User: How can a small protein grip a surface where tyrosines and aliphatic side chains lie among charges of both signs? That is the problem posed by this site on a putative ArsR family transcriptional regulator from Methanococcus voltae.

The target is: MQNKTTDNMDNNNPTEMFKDSEIITLLGRKSVLSTLKCLEHNGACRYVDIYNTIDVSKGTLYNNLENLVDMKLVIIKLDGRKVIYELSDCGKQILNFINKLTDYYSITNK

The starting minibinder, 83 residues long, is: DLEERVRQMVAVVEEVLEEIASGEARPADFGWSEDDVAALRRGAALLREMLAAGPEAVGSRRFREEARRVRYIYVVPRELAEQ

Predicted complex (target, then binder):
């Protein structure tokens, strides 16, 4: 047997289990998914660009963005003096899995 | 890297605050009140202290909370923040 499992030693720790719970809760909010889709479609955006695109209160949007950054699904960058939000590689993958999940559910329950 | 992103944000905030202090810009040019400027100045100074103090300070809840507060004032336009 090849040592392919050694490439990915089991370094999972309790904090990853806690994060899994939080990420599911966060992703269950409609405005969070809308934010991720906005960033997927438009790329890097300022806060105001996202606010003008989706139907959400300013406080909720800010909290959602900060939570997405904490969960490493969104990255904050500076372009000169502009604070820019964009999807991380992890955020892109998570959104791809969500799309596949909803597709499978739709097909299965036709 | 969170630490590096906060360090960059603090540098930009400090740059803008210096322009206001020199008279090159006014708080109103950014939509800020005097209270907003004071909060940004306090927050930037505190974040700078924690960045200098090292990994334990940078990893703290206080560092994360202060960075979020400074970023809120900087990124959310005052006309949108007023209810």
């Amino acid at each position: 047997m090849q040592n392919k499992t050694t490439d990915n030693m089991d370094n999972n720790n309790p904090t990853e289990m806690f994060k899994d719970s939080e990420i599911i809760t966060l992703l269950g909010r409609k405005s969070v998914l809308s934010t991720l889709k906005c960033l997927e479609h438009n790329g890097a955006c300022r806060y105001v660009d996202i606010y003008n695109t989706i139907d959400v209160s300013k406080g909720t949007l800010y909290n959602n963005l900060e939570n997405l950054v904490d969960m490493k699904l969104v990255i904050i960058k500076l372009d000169g003096r502009k604070v820019i939000y964009e999807l991380s590689d992890c955020g892109k993958q998570i959104l791809n899995f969500i799309n596949k999940l909803t597709d499978y559910y739709s097909i299965t329950n036709k | 890297d969170l630490e590096e992103r906060v360090r960059q944000m603090v540098a930009v905030v400090e740059e803008v605050l210096e322009e206001i202090a020199s008279g090159e810009a006014r708080p109103a040019d950014f939509g800020w009140s005097e209270d907003d400027v004071a909060a940004l100045r306090r927050g930037a100074a505190l974040l700078r202290e924690m960045l200098a103090a090292g990994p334990e300070a940078v990893g703290s809840r206080r560092f994360r909370e202060e960075a979020r507060r400074v970023r809120y004032i900087y990124v959310v336009p005052r006309e949108l923040a007023e209810q």

Advisor: It has to cover the greasy groups while leaving the charged ones with partners or access to water. Every structure and binding effect discussed here is computed rather than measured. Mutations are always in the binder, and I mark the target's residues as such.

User: Would R5V with M9Q disrupt binding to the target?

Advisor: Yes, predicted binding is severely disrupted. In the starting design's first helix, R5 rests on target I76 and M9 grazes target L78. The variant has no reliable placement, so contacts cannot explain the loss, and neither mutation can be singled out. The starting design remains the current lead.

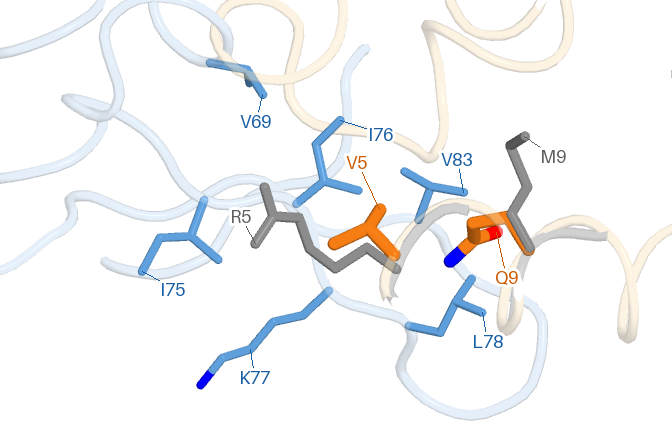
R5V and M9Q overlaid on the earlier pose near target I76 and L78, with old side chains gray, new ones orange and target residues blue. These views use one predicted model apiece and draw its polar contacts as dashes; the text goes by what most predictions agree on, which may be fewer bonds.

User: Which direction does affinity move with E65D and A67V?

Advisor: Upward, in the prediction, making this the current lead. Neither position, both in helix 4, touches the target steadily before or after. Elsewhere, E15 gains packing on target R81, P77 meets target V48, and R68 hydrogen-bonds to the backbone of target E66. The pair may act indirectly, by adjusting how the helix sits.

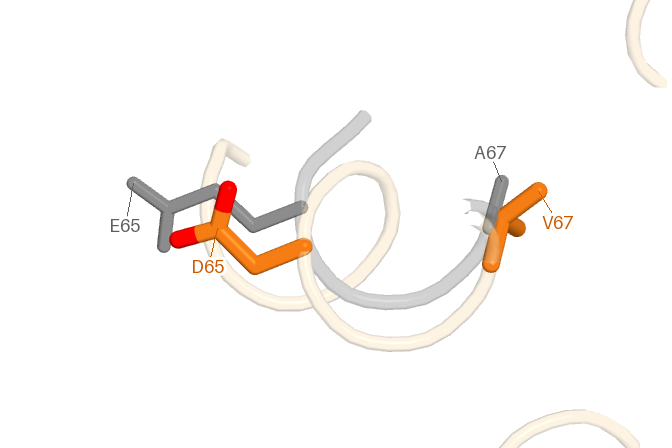
E65D and A67V, with no target residue near enough to draw.

User: Does E19Y impair binding?

Advisor: Yes, modelled binding is badly impaired, and the mutation is dropped. E19, in helix 1, forms a salt bridge with target R81, whereas the tyrosine variant finds no dependable pose. Exchanging a negative charge for a bulky neutral ring probably removes an important attraction.

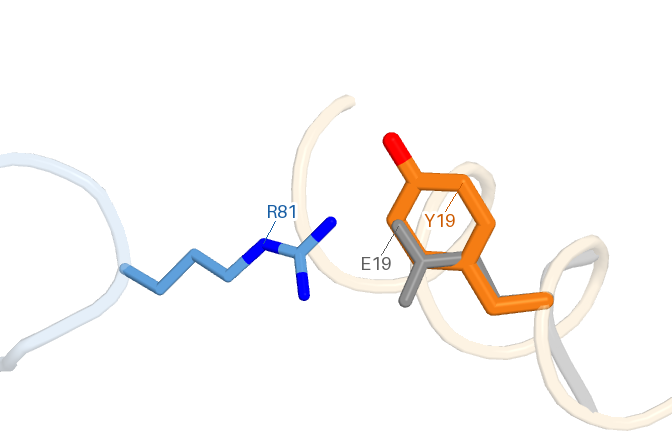
E19Y overlaid on the earlier pose beside target R81.

User: Characterise the effect of M9E on binding.

Advisor: Favourable: predicted binding improves, and this becomes the current lead. M9 only brushes target L78, while E9 packs against it. R5 also gains packing on target I76, and R71 on target E66. No salt bridge appears for E9, so the benefit may come from fit.

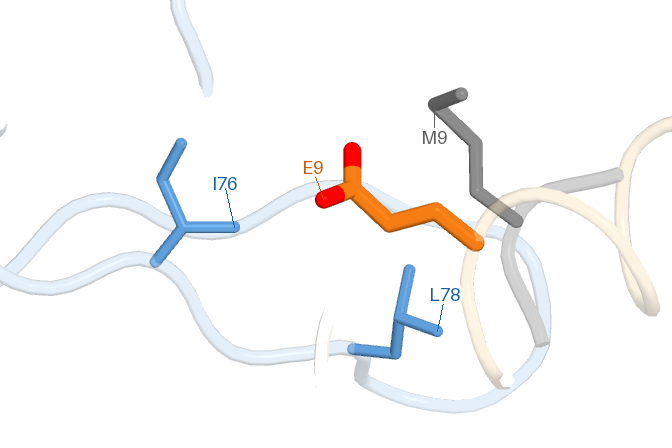
M9E with target I76 and L78.

User: Does R68K compromise binding relative to the current lead?

Advisor: No, it is predicted to roughly match the lead, which stays. Both residues at this helix 4 position lie against target E66 and make a backbone hydrogen bond to target Y62. Lysine adds a salt bridge to target D70 without evident benefit. Either long, positive side chain seems to serve.

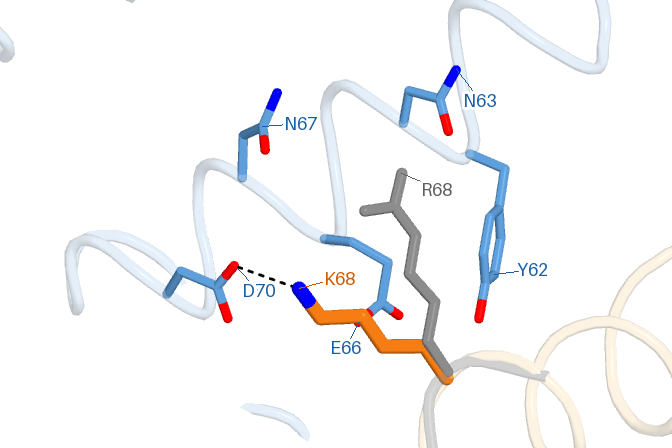
R68K with target Y62, E66 and D70.

User: Would R68A disrupt binding?

Advisor: Yes, computed binding falls sharply, so R68 stays. Alanine keeps the backbone hydrogen bond to target Y62 but loses the packing on target E66. Together with the lysine round, this suggests the position needs reach, positive charge or both beside that acidic patch.

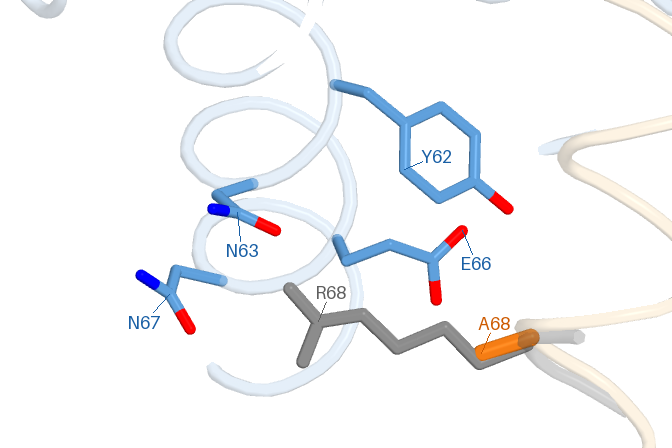
R68A with target Y62, E66 and N67.

User: Which way does affinity move with R5V and V12A?

Advisor: Upward, by prediction, and both enter the current lead. The smaller side chains keep their partners, V5 on target I76 and A12 on target R81, while Q8 now reaches target L78 and R71 meets target Y62. Less bulk may let helix 1 settle better, though the credit cannot be divided. R5V, part of the first round's loss, is evidently tolerated in this setting.

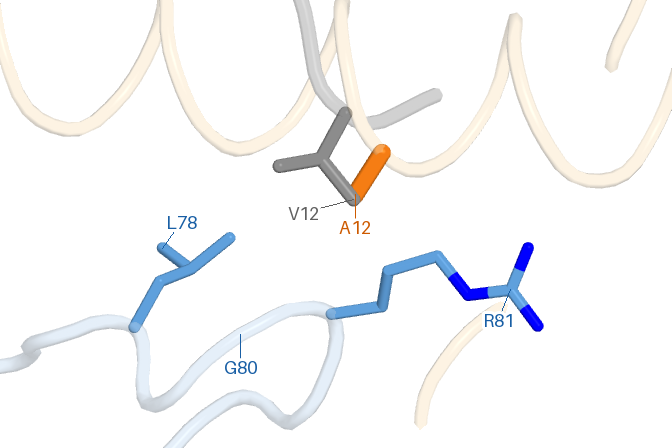
V12A with target L78, G80 and R81.

User: Does E15Q impair binding?

Advisor: No, predicted binding is left intact, and the lead is unchanged. Glutamine still lies against target R81 but gives up the salt bridge. That charge seems dispensable, perhaps because E19, a helical turn away, can pair with the same arginine.

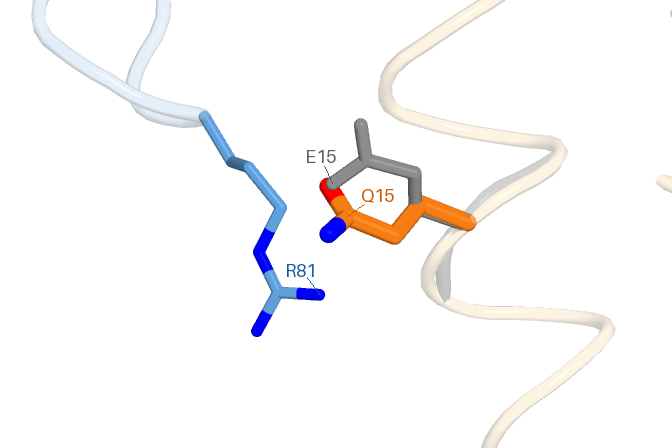
E15Q beside target R81, with the old binder overlaid on the new pose.

User: How would you characterise D1S with R61D?

Advisor: Neutral: modelled binding is essentially unaltered, and neither is kept. Position 1, at the chain's start, and position 61, in helix 4, have no lasting target contact in either version, which probably explains why their charges matter little.

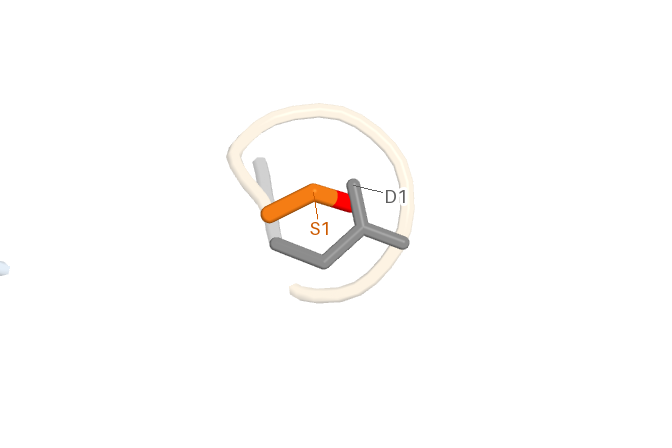
D1S, with no target residue within drawing range.

User: Does S33T compromise binding against the current lead?

Advisor: No, the two are predicted to be about level, so S33 stays. The mutation adds a methyl group in a loop, where neither serine nor threonine steadily engages the target.

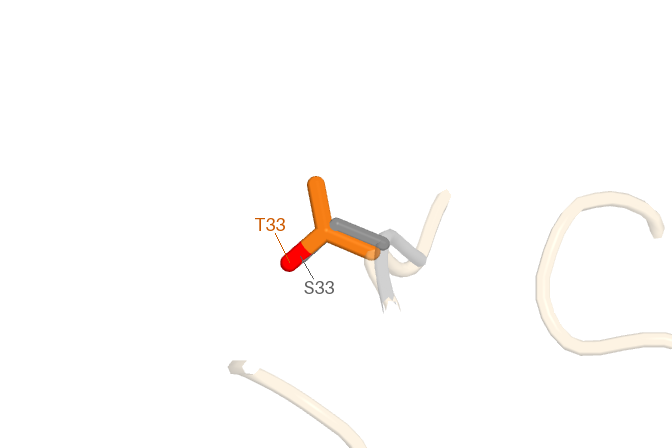
S33T, with no target residue close enough to show.

User: Would R71H disrupt binding?

Advisor: Yes, binding is expected to weaken, so R71 is retained. From helix 4, arginine packs against target Y62 and I76 and forms a salt bridge with target E66. Histidine keeps the packing but trades the bridge for a hydrogen bond to target Y85, while E9 gains contact with target V83. These additions apparently cannot replace the charge pair.

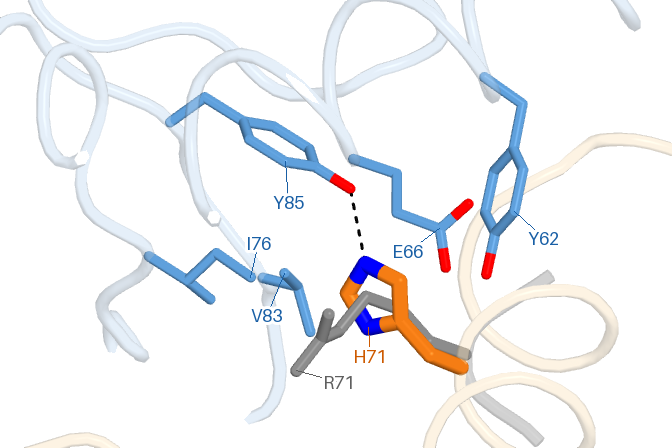
R71H with target Y62, E66, I76 and Y85.

User: Where does affinity go with E15W and V76Y?

Advisor: Steeply downward in the prediction, and both are discarded. In the lead, E15 pairs with target R81, and V76, in helix 4, nestles against target Y47, K58 and Y62. No trustworthy pose emerges for the variant. Large rings could crowd either site, but that is conjecture.

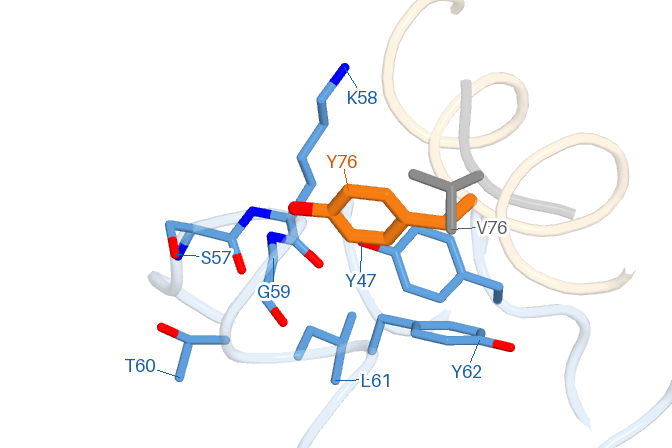
V76Y overlaid on the earlier pose among target Y47, K58 and Y62.

User: Do R71V and P77F impair binding?

Advisor: Yes, computed binding is greatly impaired, and the lead stands. R71 contacts target Y62, E66 and I76, while P77 rests on target Y47 and V48 and makes a backbone hydrogen bond to target K58. The variant cannot be placed with confidence. Losing arginine's salt bridge would fit the histidine result, though phenylalanine may also contribute.

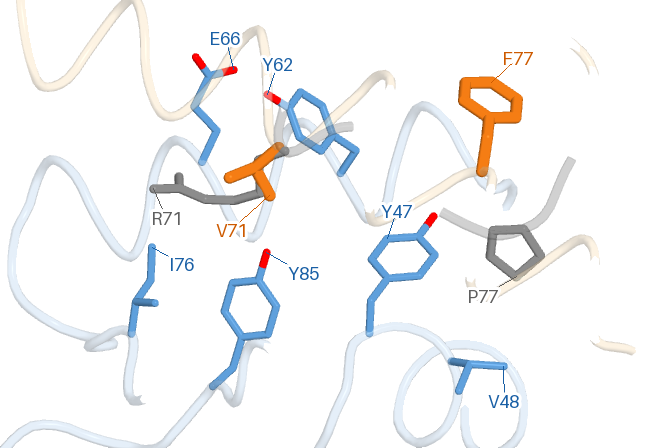
R71V and P77F with target Y47, V48, Y62 and E66.

User: Characterise the effect of L2H with P77K.

Advisor: Favourable: predicted binding improves, and this becomes the current lead. Position 2 has no steady target contact either way, and K77 gives up proline's. A12 also leaves target R81, and V76 leaves target K58. However, R78 now hydrogen-bonds to the backbone of target R81, and E79 packs against target R46 and bonds to the backbone of target Y47. Removing proline may let the end of helix 4 rearrange, although neither mutation is tested alone.

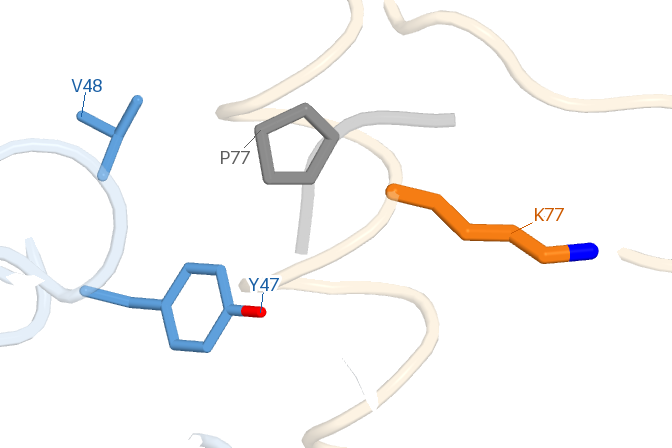
P77K with target Y47 and V48.

User: Do V76L and E79D compromise binding relative to that lead?

Advisor: Yes, heavily, according to the prediction, so neither is adopted. L76 still touches target Y47 and Y62. D79 keeps the hydrogen bonds to the backbone of target Y47 and V48, but its packing shifts from target R46 to Y47. E15, R71 and V75 lose packing on target R81, Y62 and Y47, respectively. A larger hydrophobe, a shorter acid or both may pull the binder askew.

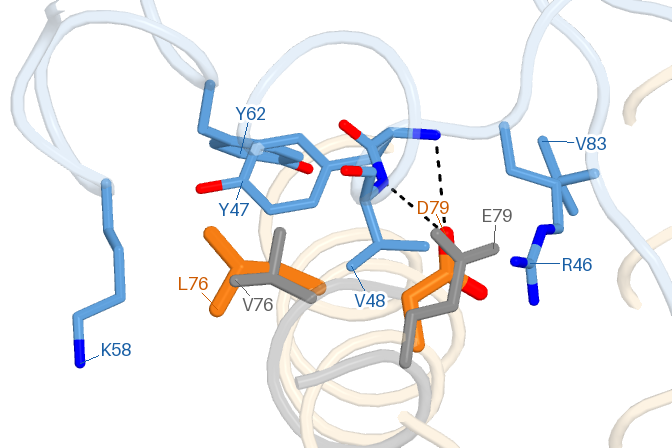
E79D and V76L with target R46, Y47, V48 and Y62.

User: Would A57D with R78Y disrupt binding?

Advisor: No, modelled binding looks undisturbed, and the lead stays. Position 57, in helix 3, makes no steady target contact as either residue. Y78 loses arginine's hydrogen bond to the backbone of target R81, while A12 regains contact with that residue. The bond seems either minor or compensated.

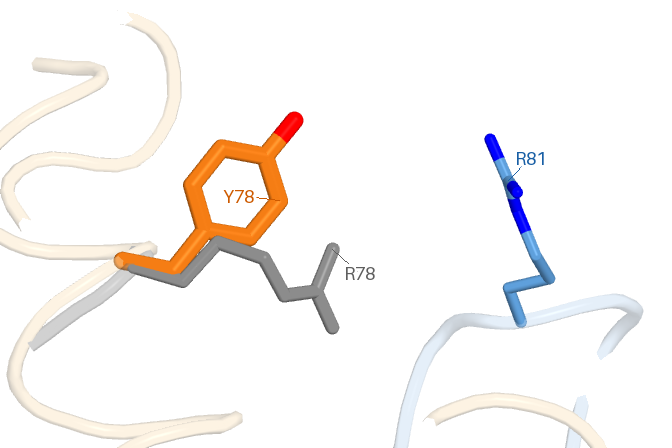
R78Y with target R81.

User: Which direction does affinity take with E9D and V16L?

Advisor: Downward, as computed, so both are left out. E9 sits against target L78, whereas the shorter D9 only skims target L78 and V83. L16 touches target R81 as valine does. E15, R71 and V75 again lose packing on target R81, Y62 and Y47. Lost reach at 9 or extra bulk at 16 could be responsible.

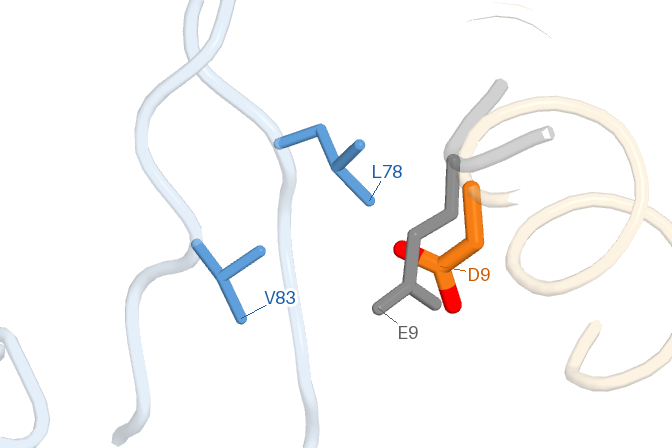
E9D with target L78 and V83.

User: Do Y74K and E79D impair binding?

Advisor: Yes, predicted binding suffers greatly, and the lead holds. Y74, in helix 4, hydrogen-bonds to the backbone of target R81 and covers target V83; lysine loses the bond and hardly reaches that valine. D79 retains only packing on target V48. Other contacts shuffle too, with V5 sliding from target I76 to L78. E79D features in two large losses, which casts suspicion on it without isolating it.

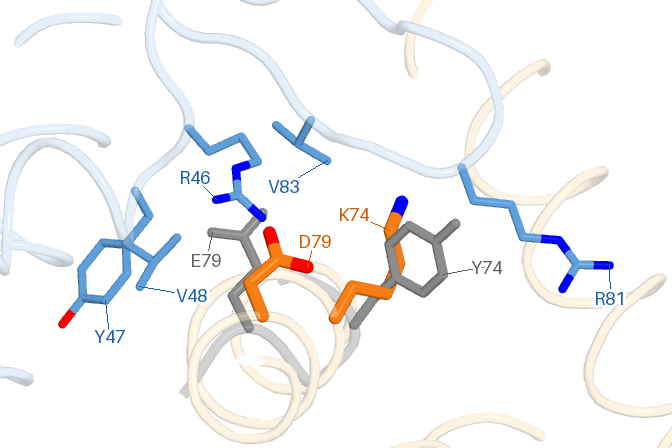
E79D and Y74K with target R46, Y47, V48, R81 and V83.

User: Which design comes out best overall?

Advisor: The current lead, carrying L2H, R5V, M9E, V12A, E65D, A67V and P77K. It is predicted to bind far better than the start, with a confidently modelled interface.

Its sequence is: DHEEVVRQEVAAVEEVLEEIASGEARPADFGWSEDDVAALRRGAALLREMLAAGPEAVGSRRFRDEVRRVRYIYVVKRELAEQ

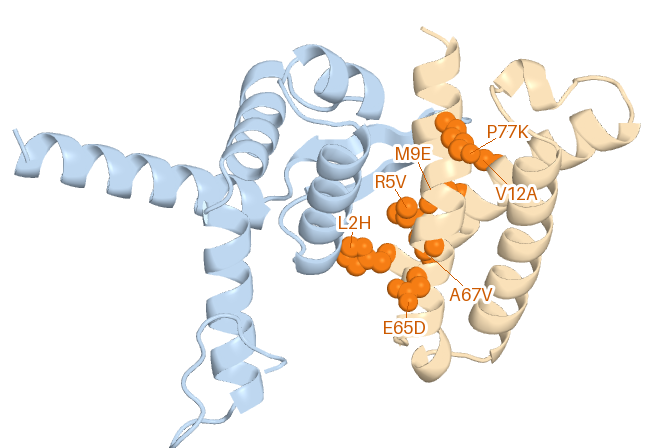
The whole final complex, with the target pale blue, the binder pale orange and side chains that differ from the start as orange spheres.

User: What does this target want from a binder?

Advisor: The predictions favor two helices with complementary jobs. On helix 1, they favor glutamate at 9 against target L78 and an acid at 19 paired with target R81, while the charge at 15 looks optional. Small side chains at 5 and 12 help as a pair.

On helix 4, they favor arginine or lysine at 68 and arginine at 71, facing the acidic patch around target E66 and D70. Y74, V75, V76 and L80 cover the hydrophobic surface formed by target Y47, Y51, Y62 and V83, and E79 reaches the backbone of target Y47 and V48. The preferences at 74, 76 and 79, like that for lysine at 77, rest on paired mutations, and those at 75 and 80 on contacts alone.

The predictions argue against tyrosine at 19, alanine at 68 and histidine at 71. More tentatively, they discourage enlarging V76, replacing the ring at 74, or shortening the glutamates at 9 and 79.